A binder to this site on the GGDEF domain-containing protein from Mycolicibacterium faces a chemically mixed surface: nonpolar side chains, glycine-rich stretches that offer mostly backbone, and charged groups that are costly to bury without a partner.

Target sequence: MVADIDHFKAVNDTAGHSGGDKVLIAFARVLIDAVGDGQPVGRIGGEEFAVLLAGTGLDAAVACAENIRTRVSAQTVDLSGGIASFTASFGIASGAAQSQLTHLVESADKALYKAKAAGRNQVSVGY

Starting binder, a 63-residue minibinder: MFSPEQQKQIDEFFKWLRKEQIKNGFPKPKDPKGKEIFRKAQEKFPDNPEIQELIKKIFLKGD

This is the structural model for those sequences.
């Protein structure tokens, strides 16, 4: 699973980099809490995170991403301009047909792009 | 398809990465703290080509 904060540039433009950092930490906190203590989560880009759901079927992975998506949209962050909320988009790829980690991540990135192109704040699955 | 050993090391890498990133405030991969974390990952998993290739892609990914 790969996740990306929607409109993160706009957050930085409006609330400064300190506001963007607060949003990023809030997002990371939701990811960590949703996947459980010690589970594989990492920041792999400026606004992009990866979650490895080992031993998880595709339907369960989609349900996990939808739970995270809903929790993220319910977050409020105290920025210098007041209270703000934000959303994230998610791309899911299965490792069943992939033998390389980079190809698995690229497939999830393509699914993520589809979620963003379809209007953001949603989960897409790559095949 | 990953071998069981490759899958175990990939899981260990992301779990380790999570701990290091939490400790350092989730730095951008290309920031000095982020670069140091991924450099340590390469030293920790020197014999896993999947991890090495992913890290290379993270740093070749430009804006």
């Amino acid at each position: 699973m790969v996740a990306d904060i929607d409109h993160f540039k706009a957050v930085n433009d409006t609330a400064g980099h300190s506001g963007g950092d607060k949003v990023l930490i809030a997002f990371a906190r939701v990811l960590i809490d949703a996947v459980g203590d010690g589970q594989p989560v990492g920041r792999i880009g400026g606004e992009e995170f990866a979650v490895l759901l080992a031993g998880t079927g595709l339907d369960a992975a989609v349900a996990c991403a939808e739970n995270i998506r809903t929790r993220v949209s319910a977050q409020t962050v105290d920025l210098s301009g007041g209270i703000a909320s934000f959303t994230a988009s998610f791309g899911i790829a299965s490792g069943a047909a992939q033998s390389q980690l980079t190809h698995l991540v690229e497939s999830a990135d393509k699914a993520l792009y589809k979620a963003k192109a379809a209007g953001r704040n949603q989960v897409s699955v790559g095949y | 398809m990953f071998s069981p050993e490759q899958q175990k090391q990939i899981d260990e890498f992301f779990k380790w990465l999570r701990k290091e990133q939490i400790k350092n405030g989730f730095p951008k991969p290309k920031d000095p703290k982020g670069k140091e974390i991924f450099r340590k990952a390469q030293e920790k998993f020197p014999d896993n080509p999947e991890i090495q290739e992913l890290i290379k892609k993270i740093f070749l990914k430009g804006d």

All structures and binding outcomes here were computed, and none was measured experimentally. Every change was made in the binder, and each design was compared with the working design, the best one up to that point.

## Design 1

Lys28Phe/Lys61Thr gave a predicted loss. These binder loop lysines had lain against target Arg43 and formed a salt bridge with target Glu48, respectively. Threonine cannot supply that charge, but the model placed the variant too uncertainly to show which change mattered.

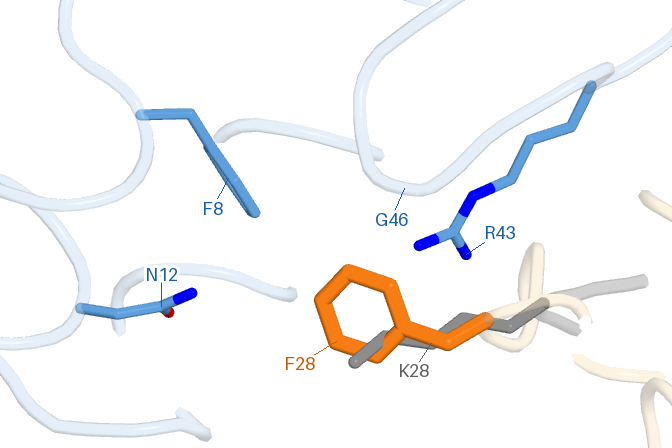
Lys28Phe near target Arg43 and Gly46, with the old side chain gray, the new one orange and target residues blue. These views use one predicted model apiece and draw its polar contacts as dashes; the discussion ignores those that don't recur across predictions.

## Design 2

Lys15Glu/Phe26Ala/Lys61Phe underperformed in silico. Binder Phe26 had nestled among target Ile25, Ala28, Ile32, Arg43 and Phe49, a largely nonpolar pocket that alanine would probably leave empty. The design also reversed a charge beside target Pro40 and removed the partner of target Glu48. No reliable pose emerged.

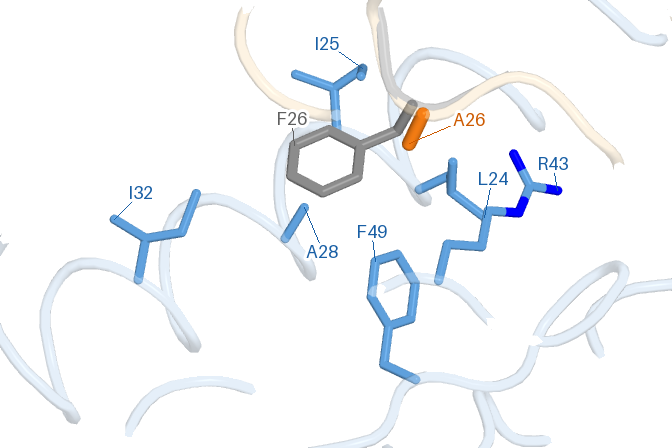
Phe26Ala laid onto the earlier pose, among target Ile25, Ala28, Ile32, Arg43 and Phe49.

## Design 3

With Pro29Glu/Phe38Gln, predicted affinity fell. Binder Pro29 had rested on target Ile44 and Gly45, while Phe38, in the binder's second helix, only grazed target Arg43. Losing proline may have loosened the loop, though the binding mode was too uncertain to tell.

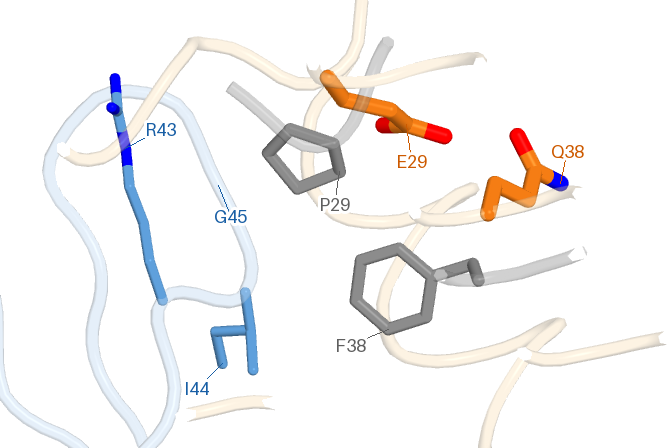
Pro29Glu/Phe38Gln with target Arg43, Ile44 and Gly45.

## Design 4

Phe26Trp brought a predicted gain and entered the working design. Tryptophan kept the contacts with target Ala28, Ile32, Arg43 and Phe49, along with the backbone hydrogen bond to Arg43, and traded target Ile25 for Gly42. The larger ring probably filled the pocket more completely.

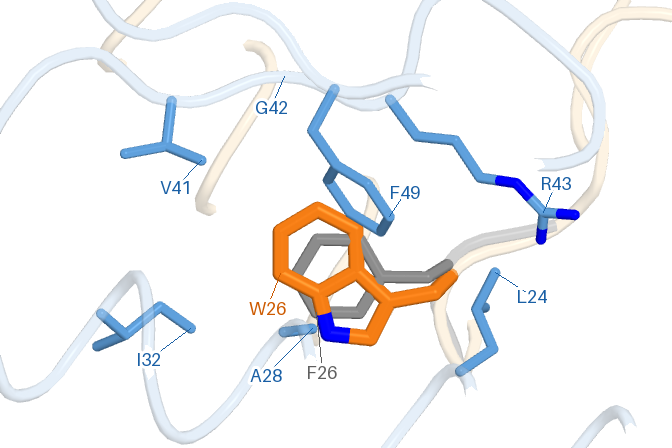
Phe26Trp among target Ala28, Ile32, Gly42, Arg43 and Phe49.

## Design 5

Glu50Gln/Gly62Lys outperformed the working design in silico, and both changes were kept. In the binder's third helix, Glu50 had hydrogen-bonded to the backbone of target Leu101; glutamine bonded to that of Ser99 as well. An amide can donate as well as accept hydrogen bonds, which may suit this loop. Binder position 62 made no lasting contact either way, but an indirect effect could not be excluded.

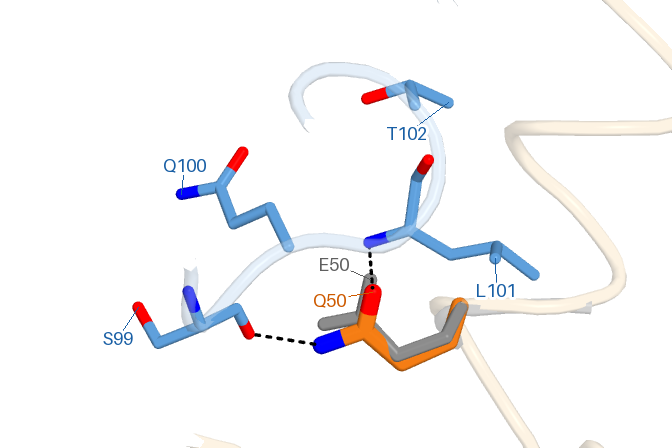
Glu50Gln beside target Ser99, Gln100 and Leu101.

## Design 6

Trp26Ser caused a large predicted loss. With a small polar side chain replacing the ring that had lain against target Ala28, Ile32 and Phe49, the model could no longer settle on a pose. This single change supported the inference that the pocket needs nonpolar bulk.

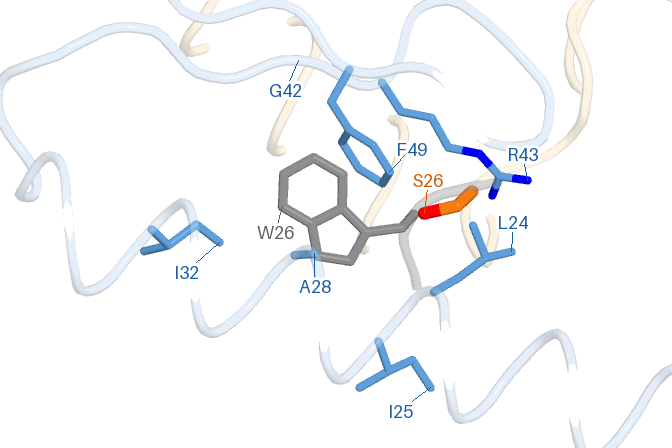
Trp26Ser among target Ala28, Ile32, Arg43 and Phe49.

## Design 7

Predicted affinity fell sharply with Phe14Val/Lys28Trp/Phe38Ala. Phe14, in the binder's first helix, had covered target Pro40 and Ala50, and binder Lys28 and Phe38 had both been near target Arg43. Removing two aromatic rings could have hurt the interface or the binder's own core; without a dependable pose, the cause stayed open.

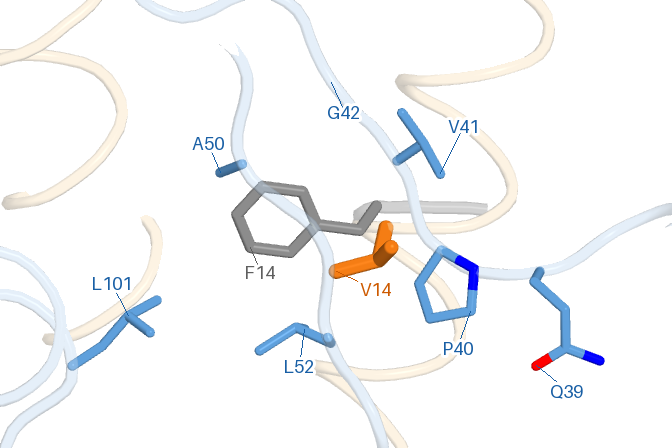
Phe14Val laid onto the earlier pose, near target Pro40, Ala50, Leu52 and Leu101.

## Design 8

Leu17Ala/Gly25Lys underperformed badly in silico. Binder Leu17 had lain over target Gly42, which has no side chain to meet a shorter partner. Binder Gly25 had no stable contact, though it may have helped the loop turn before Trp26. The variant's placement was unresolved.

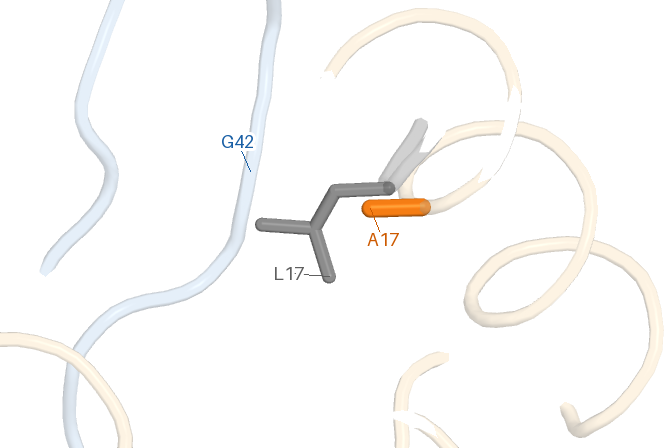
Leu17Ala opposite target Gly42.

## Design 9

A large predicted loss followed Ile10Val/Gln21Val/Gln50Phe. Binder Gln21 had hydrogen-bonded to the backbone of target Arg43, and Gln50 to that of target Ser99 and Leu101. Neither replacement side chain can do this, and valine at 10 offers less reach toward target Leu101. These were plausible causes, but no trustworthy pose was available to check them.

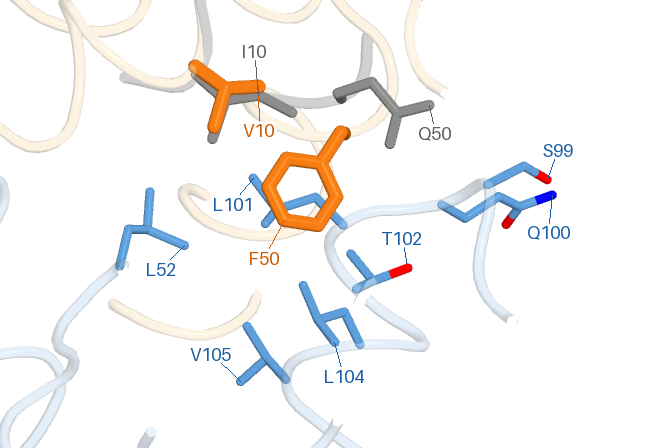
Gln50Phe and Ile10Val laid onto the earlier pose, near target Ser99, Gln100 and Leu101.

## Design 10

Leu17Ile/Glu53Gln/Lys57Gln sent predicted affinity steeply down. Isoleucine only brushed target Gly42, where leucine had sat firmly, while binder positions 53 and 57 stayed near target Thr102. The binder's first two residues lost contacts with target Gln98, Ser99 and Gln100, and new ones from binder Ile58 and Phe59 apparently did not compensate.

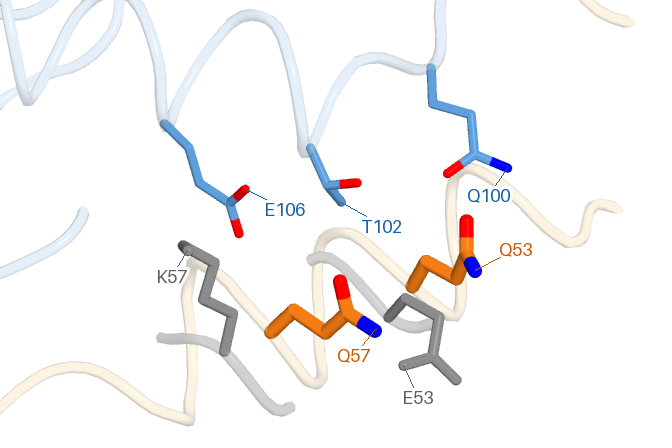
Lys57Gln and Glu53Gln near target Gln100, Thr102 and Glu106.

## Design 11

Predicted affinity rose with Asp11Ile/Lys15Arg/Lys57Tyr, and all three were carried forward. Binder Ile11 settled on target Ala54, which aspartate had scarcely reached. Binder Arg15 kept the contact with target Pro40 and added a hydrogen bond to the backbone of target Gly38. Where lysine had rested on target Thr102, Tyr57 also lay along Val105 and Glu106 and hydrogen-bonded to Asp109, a sensible use of a ring with a polar tip. Any of the three could have contributed.

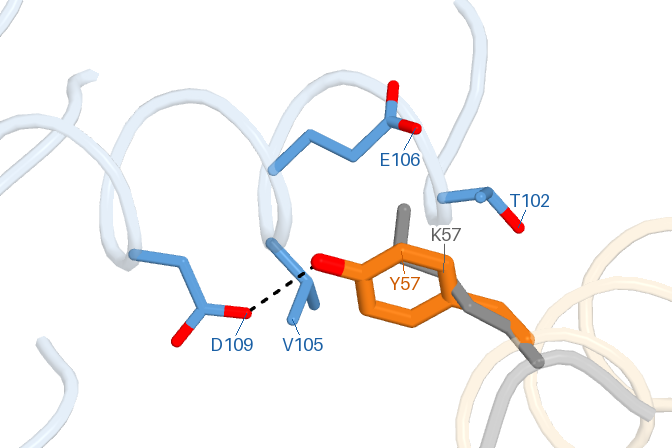
Lys57Tyr along target Thr102, Val105, Glu106 and Asp109.

## Design 12

Gln6Leu/Gly25Glu/Leu54Phe left predicted affinity about unchanged and was not adopted. Binder Leu6 only skimmed target Ser99, and Glu25 found no steady partner. Phe54 kept leucine's contacts with target Leu101 and Val105 and reached Ile44, but the backbone hydrogen bond to target Thr102 disappeared. Nearby, binder Phe14 gained a contact while Gln50 and Tyr57 each lost one, so the effects may have cancelled.

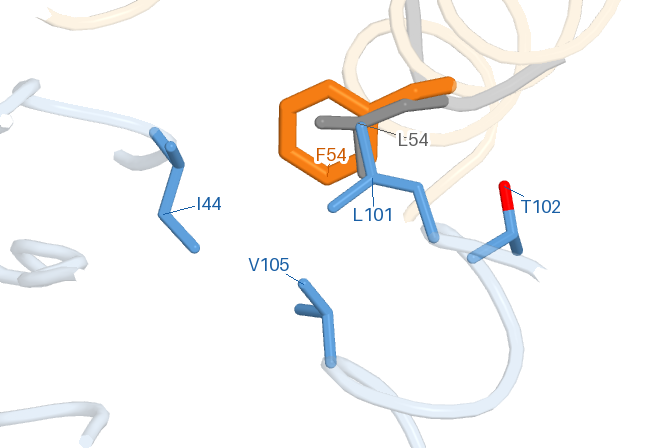
Leu54Phe among target Ile44, Leu101, Thr102 and Val105.

## Design 13

Met1Pro/Gly25Glu/Leu54Phe produced a predicted loss. Phe54 sat much as in the previous design. Binder Met1 had touched target Ala96 and shared a backbone hydrogen bond with target Gln98; proline did neither, and binder Phe2 came away from target Gln98, Leu101 and Leu104. In this combination, the binder's N-terminus seemed less well seated.

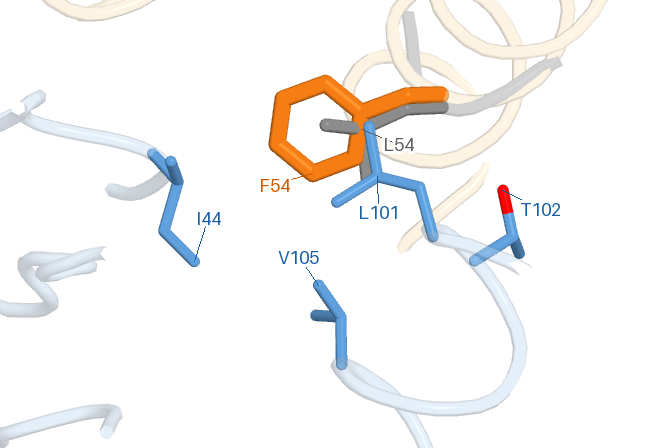
Leu54Phe in this variant, with target Ile44, Leu101, Thr102 and Val105.

## Design 14

Met1Pro/Gly25Glu/Leu54Met outperformed in silico and became the working design. Binder Met54 fitted against target Leu101, Thr102 and Val105, and Phe2 kept its contacts. Pro1 and Glu25 touched the target only lightly. Since this design differed from the previous one only at position 54, methionine was favored over phenylalanine in this background, perhaps because a flexible chain fits without displacing its neighbors. Its advantage over leucine was not isolated.

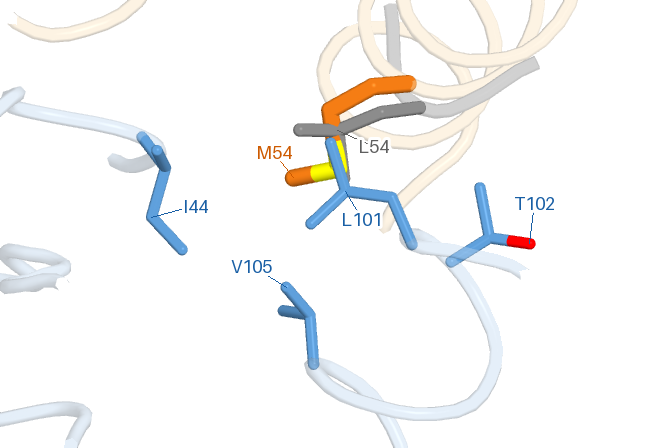
Leu54Met among target Ile44, Leu101, Thr102 and Val105.

## Design 15

Arg18Val/Glu53Phe/Lys61Arg led to a large predicted loss. Binder Arg18 had hydrogen-bonded to the backbone of target Gly36, Gln39 and Val41; valine retained only nonpolar contact with target Ile32 and Val41. Binder Arg61 preserved the salt bridges to target Glu48 and Asp109, and Phe53 leaned on target Thr102. The missing hydrogen bonds were thus the likeliest cause, although binder Phe2 and Phe14 also lost contacts.

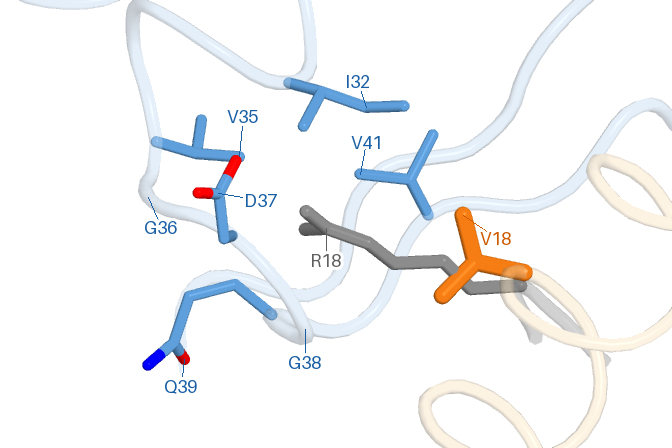
Arg18Val beside target Ile32, Gly36, Asp37, Gln39 and Val41.

## Design 16

Phe2Asn/Pro29Ala/Glu53Gly fell far short of the working design in silico. Binder Phe2 had spanned target Gln98 to Leu101, plus Leu104; asparagine bonded to the backbone of target Ser99 but reached neither leucine. Binder Ala29 gave up proline's contacts with target Arg43, Ile44 and Gly45. Lost packing at both sites probably mattered, and glycine may also have weakened the third helix.

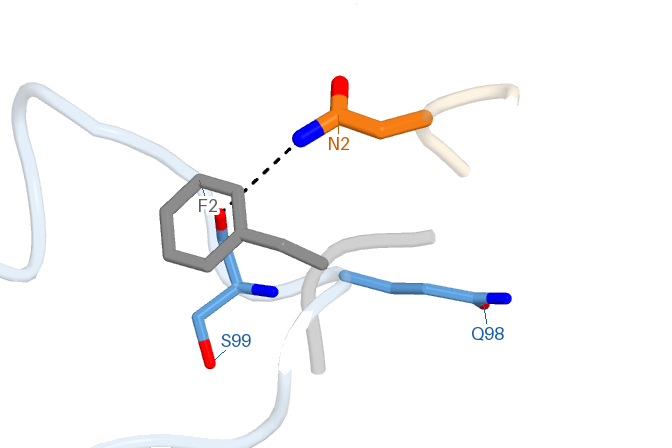
Phe2Asn near target Gln98 and Ser99, with the old binder laid onto the new pose.

## Design 17

For Leu17Tyr/Arg18Phe/Glu25Arg, the predicted loss was again large. Tyrosine may have been too bulky over target Gly42, and phenylalanine could not reproduce arginine's side-chain hydrogen bonds to the target backbone. Binder Glu25 had only grazed target Ile25. The modelled complex was too uncertain to separate these effects.

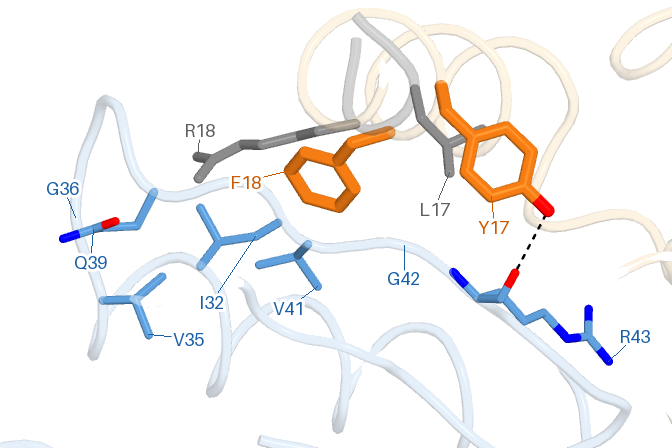
Arg18Phe and Leu17Tyr near target Ile32, Gly36, Gln39, Val41 and Gly42.

## Design 18

Phe2Lys/Lys61Ser lowered predicted affinity greatly. Binder Lys2 kept only a faint contact with target Gln100, leaving the leucines that phenylalanine had covered. Ser61 lost the salt bridges to target Glu48 and Asp109. Binder Lys62 took over the pairing with Glu48, which hinted that the missing ring was the greater cost, though neither change was tried alone.

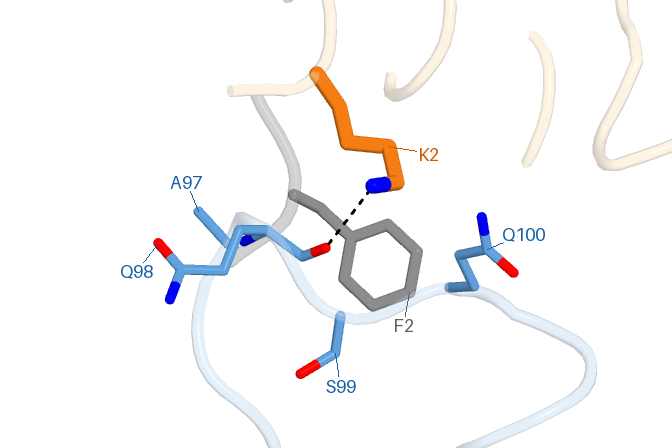
Phe2Lys near target Gln98, Ser99 and Gln100, with the old binder laid onto the new pose.

## What the target wants

Design 14 was the best overall, with a confidently modelled interface and a large predicted gain over the start. It carried Met1Pro/Asp11Ile/Lys15Arg/Gly25Glu/Phe26Trp/Glu50Gln/Leu54Met/Lys57Tyr/Gly62Lys.

Final binder: PFSPEQQKQIIEFFRWLRKEQIKNEWPKPKDPKGKEIFRKAQEKFPDNPQIQEMIKYIFLKKD

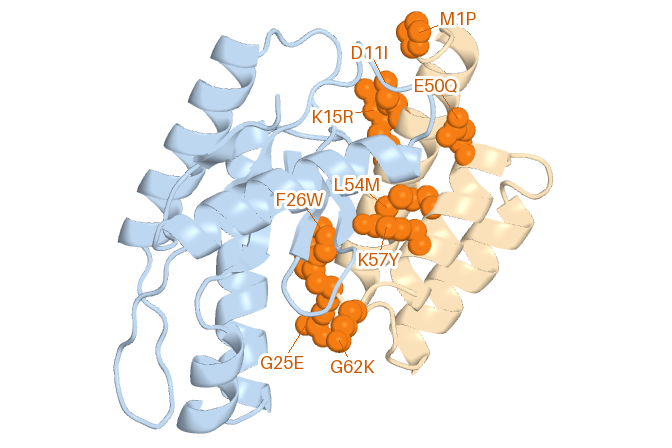
The final complex, with the target pale blue, the binder pale orange and side chains that differ from the start as orange spheres.

The predictions most clearly favored a large aromatic at binder position 26, ideally tryptophan, in the pocket of target Ala28, Ile32 and Phe49. The remaining preferences came from combined changes and were less certain. Around target Leu101, they were for nonpolar cover from binder Phe2, Ile10, Phe14 and a flexible Met54. Binder Ile11 suited target Ala54, while Leu17 and Pro29 covered the stretch from target Gly42 to Gly45.

Exposed target backbone was best met by long hydrogen-bonding side chains: arginine at binder positions 15 and 18, glutamine at 21 and 50. Near target Glu48 and Asp109, the predictions favored a positive charge at binder position 61 and tyrosine at 57. They argued against shrinking the aromatic anchors, reshaping Leu17, or replacing the backbone-binding side chains with nonpolar ones.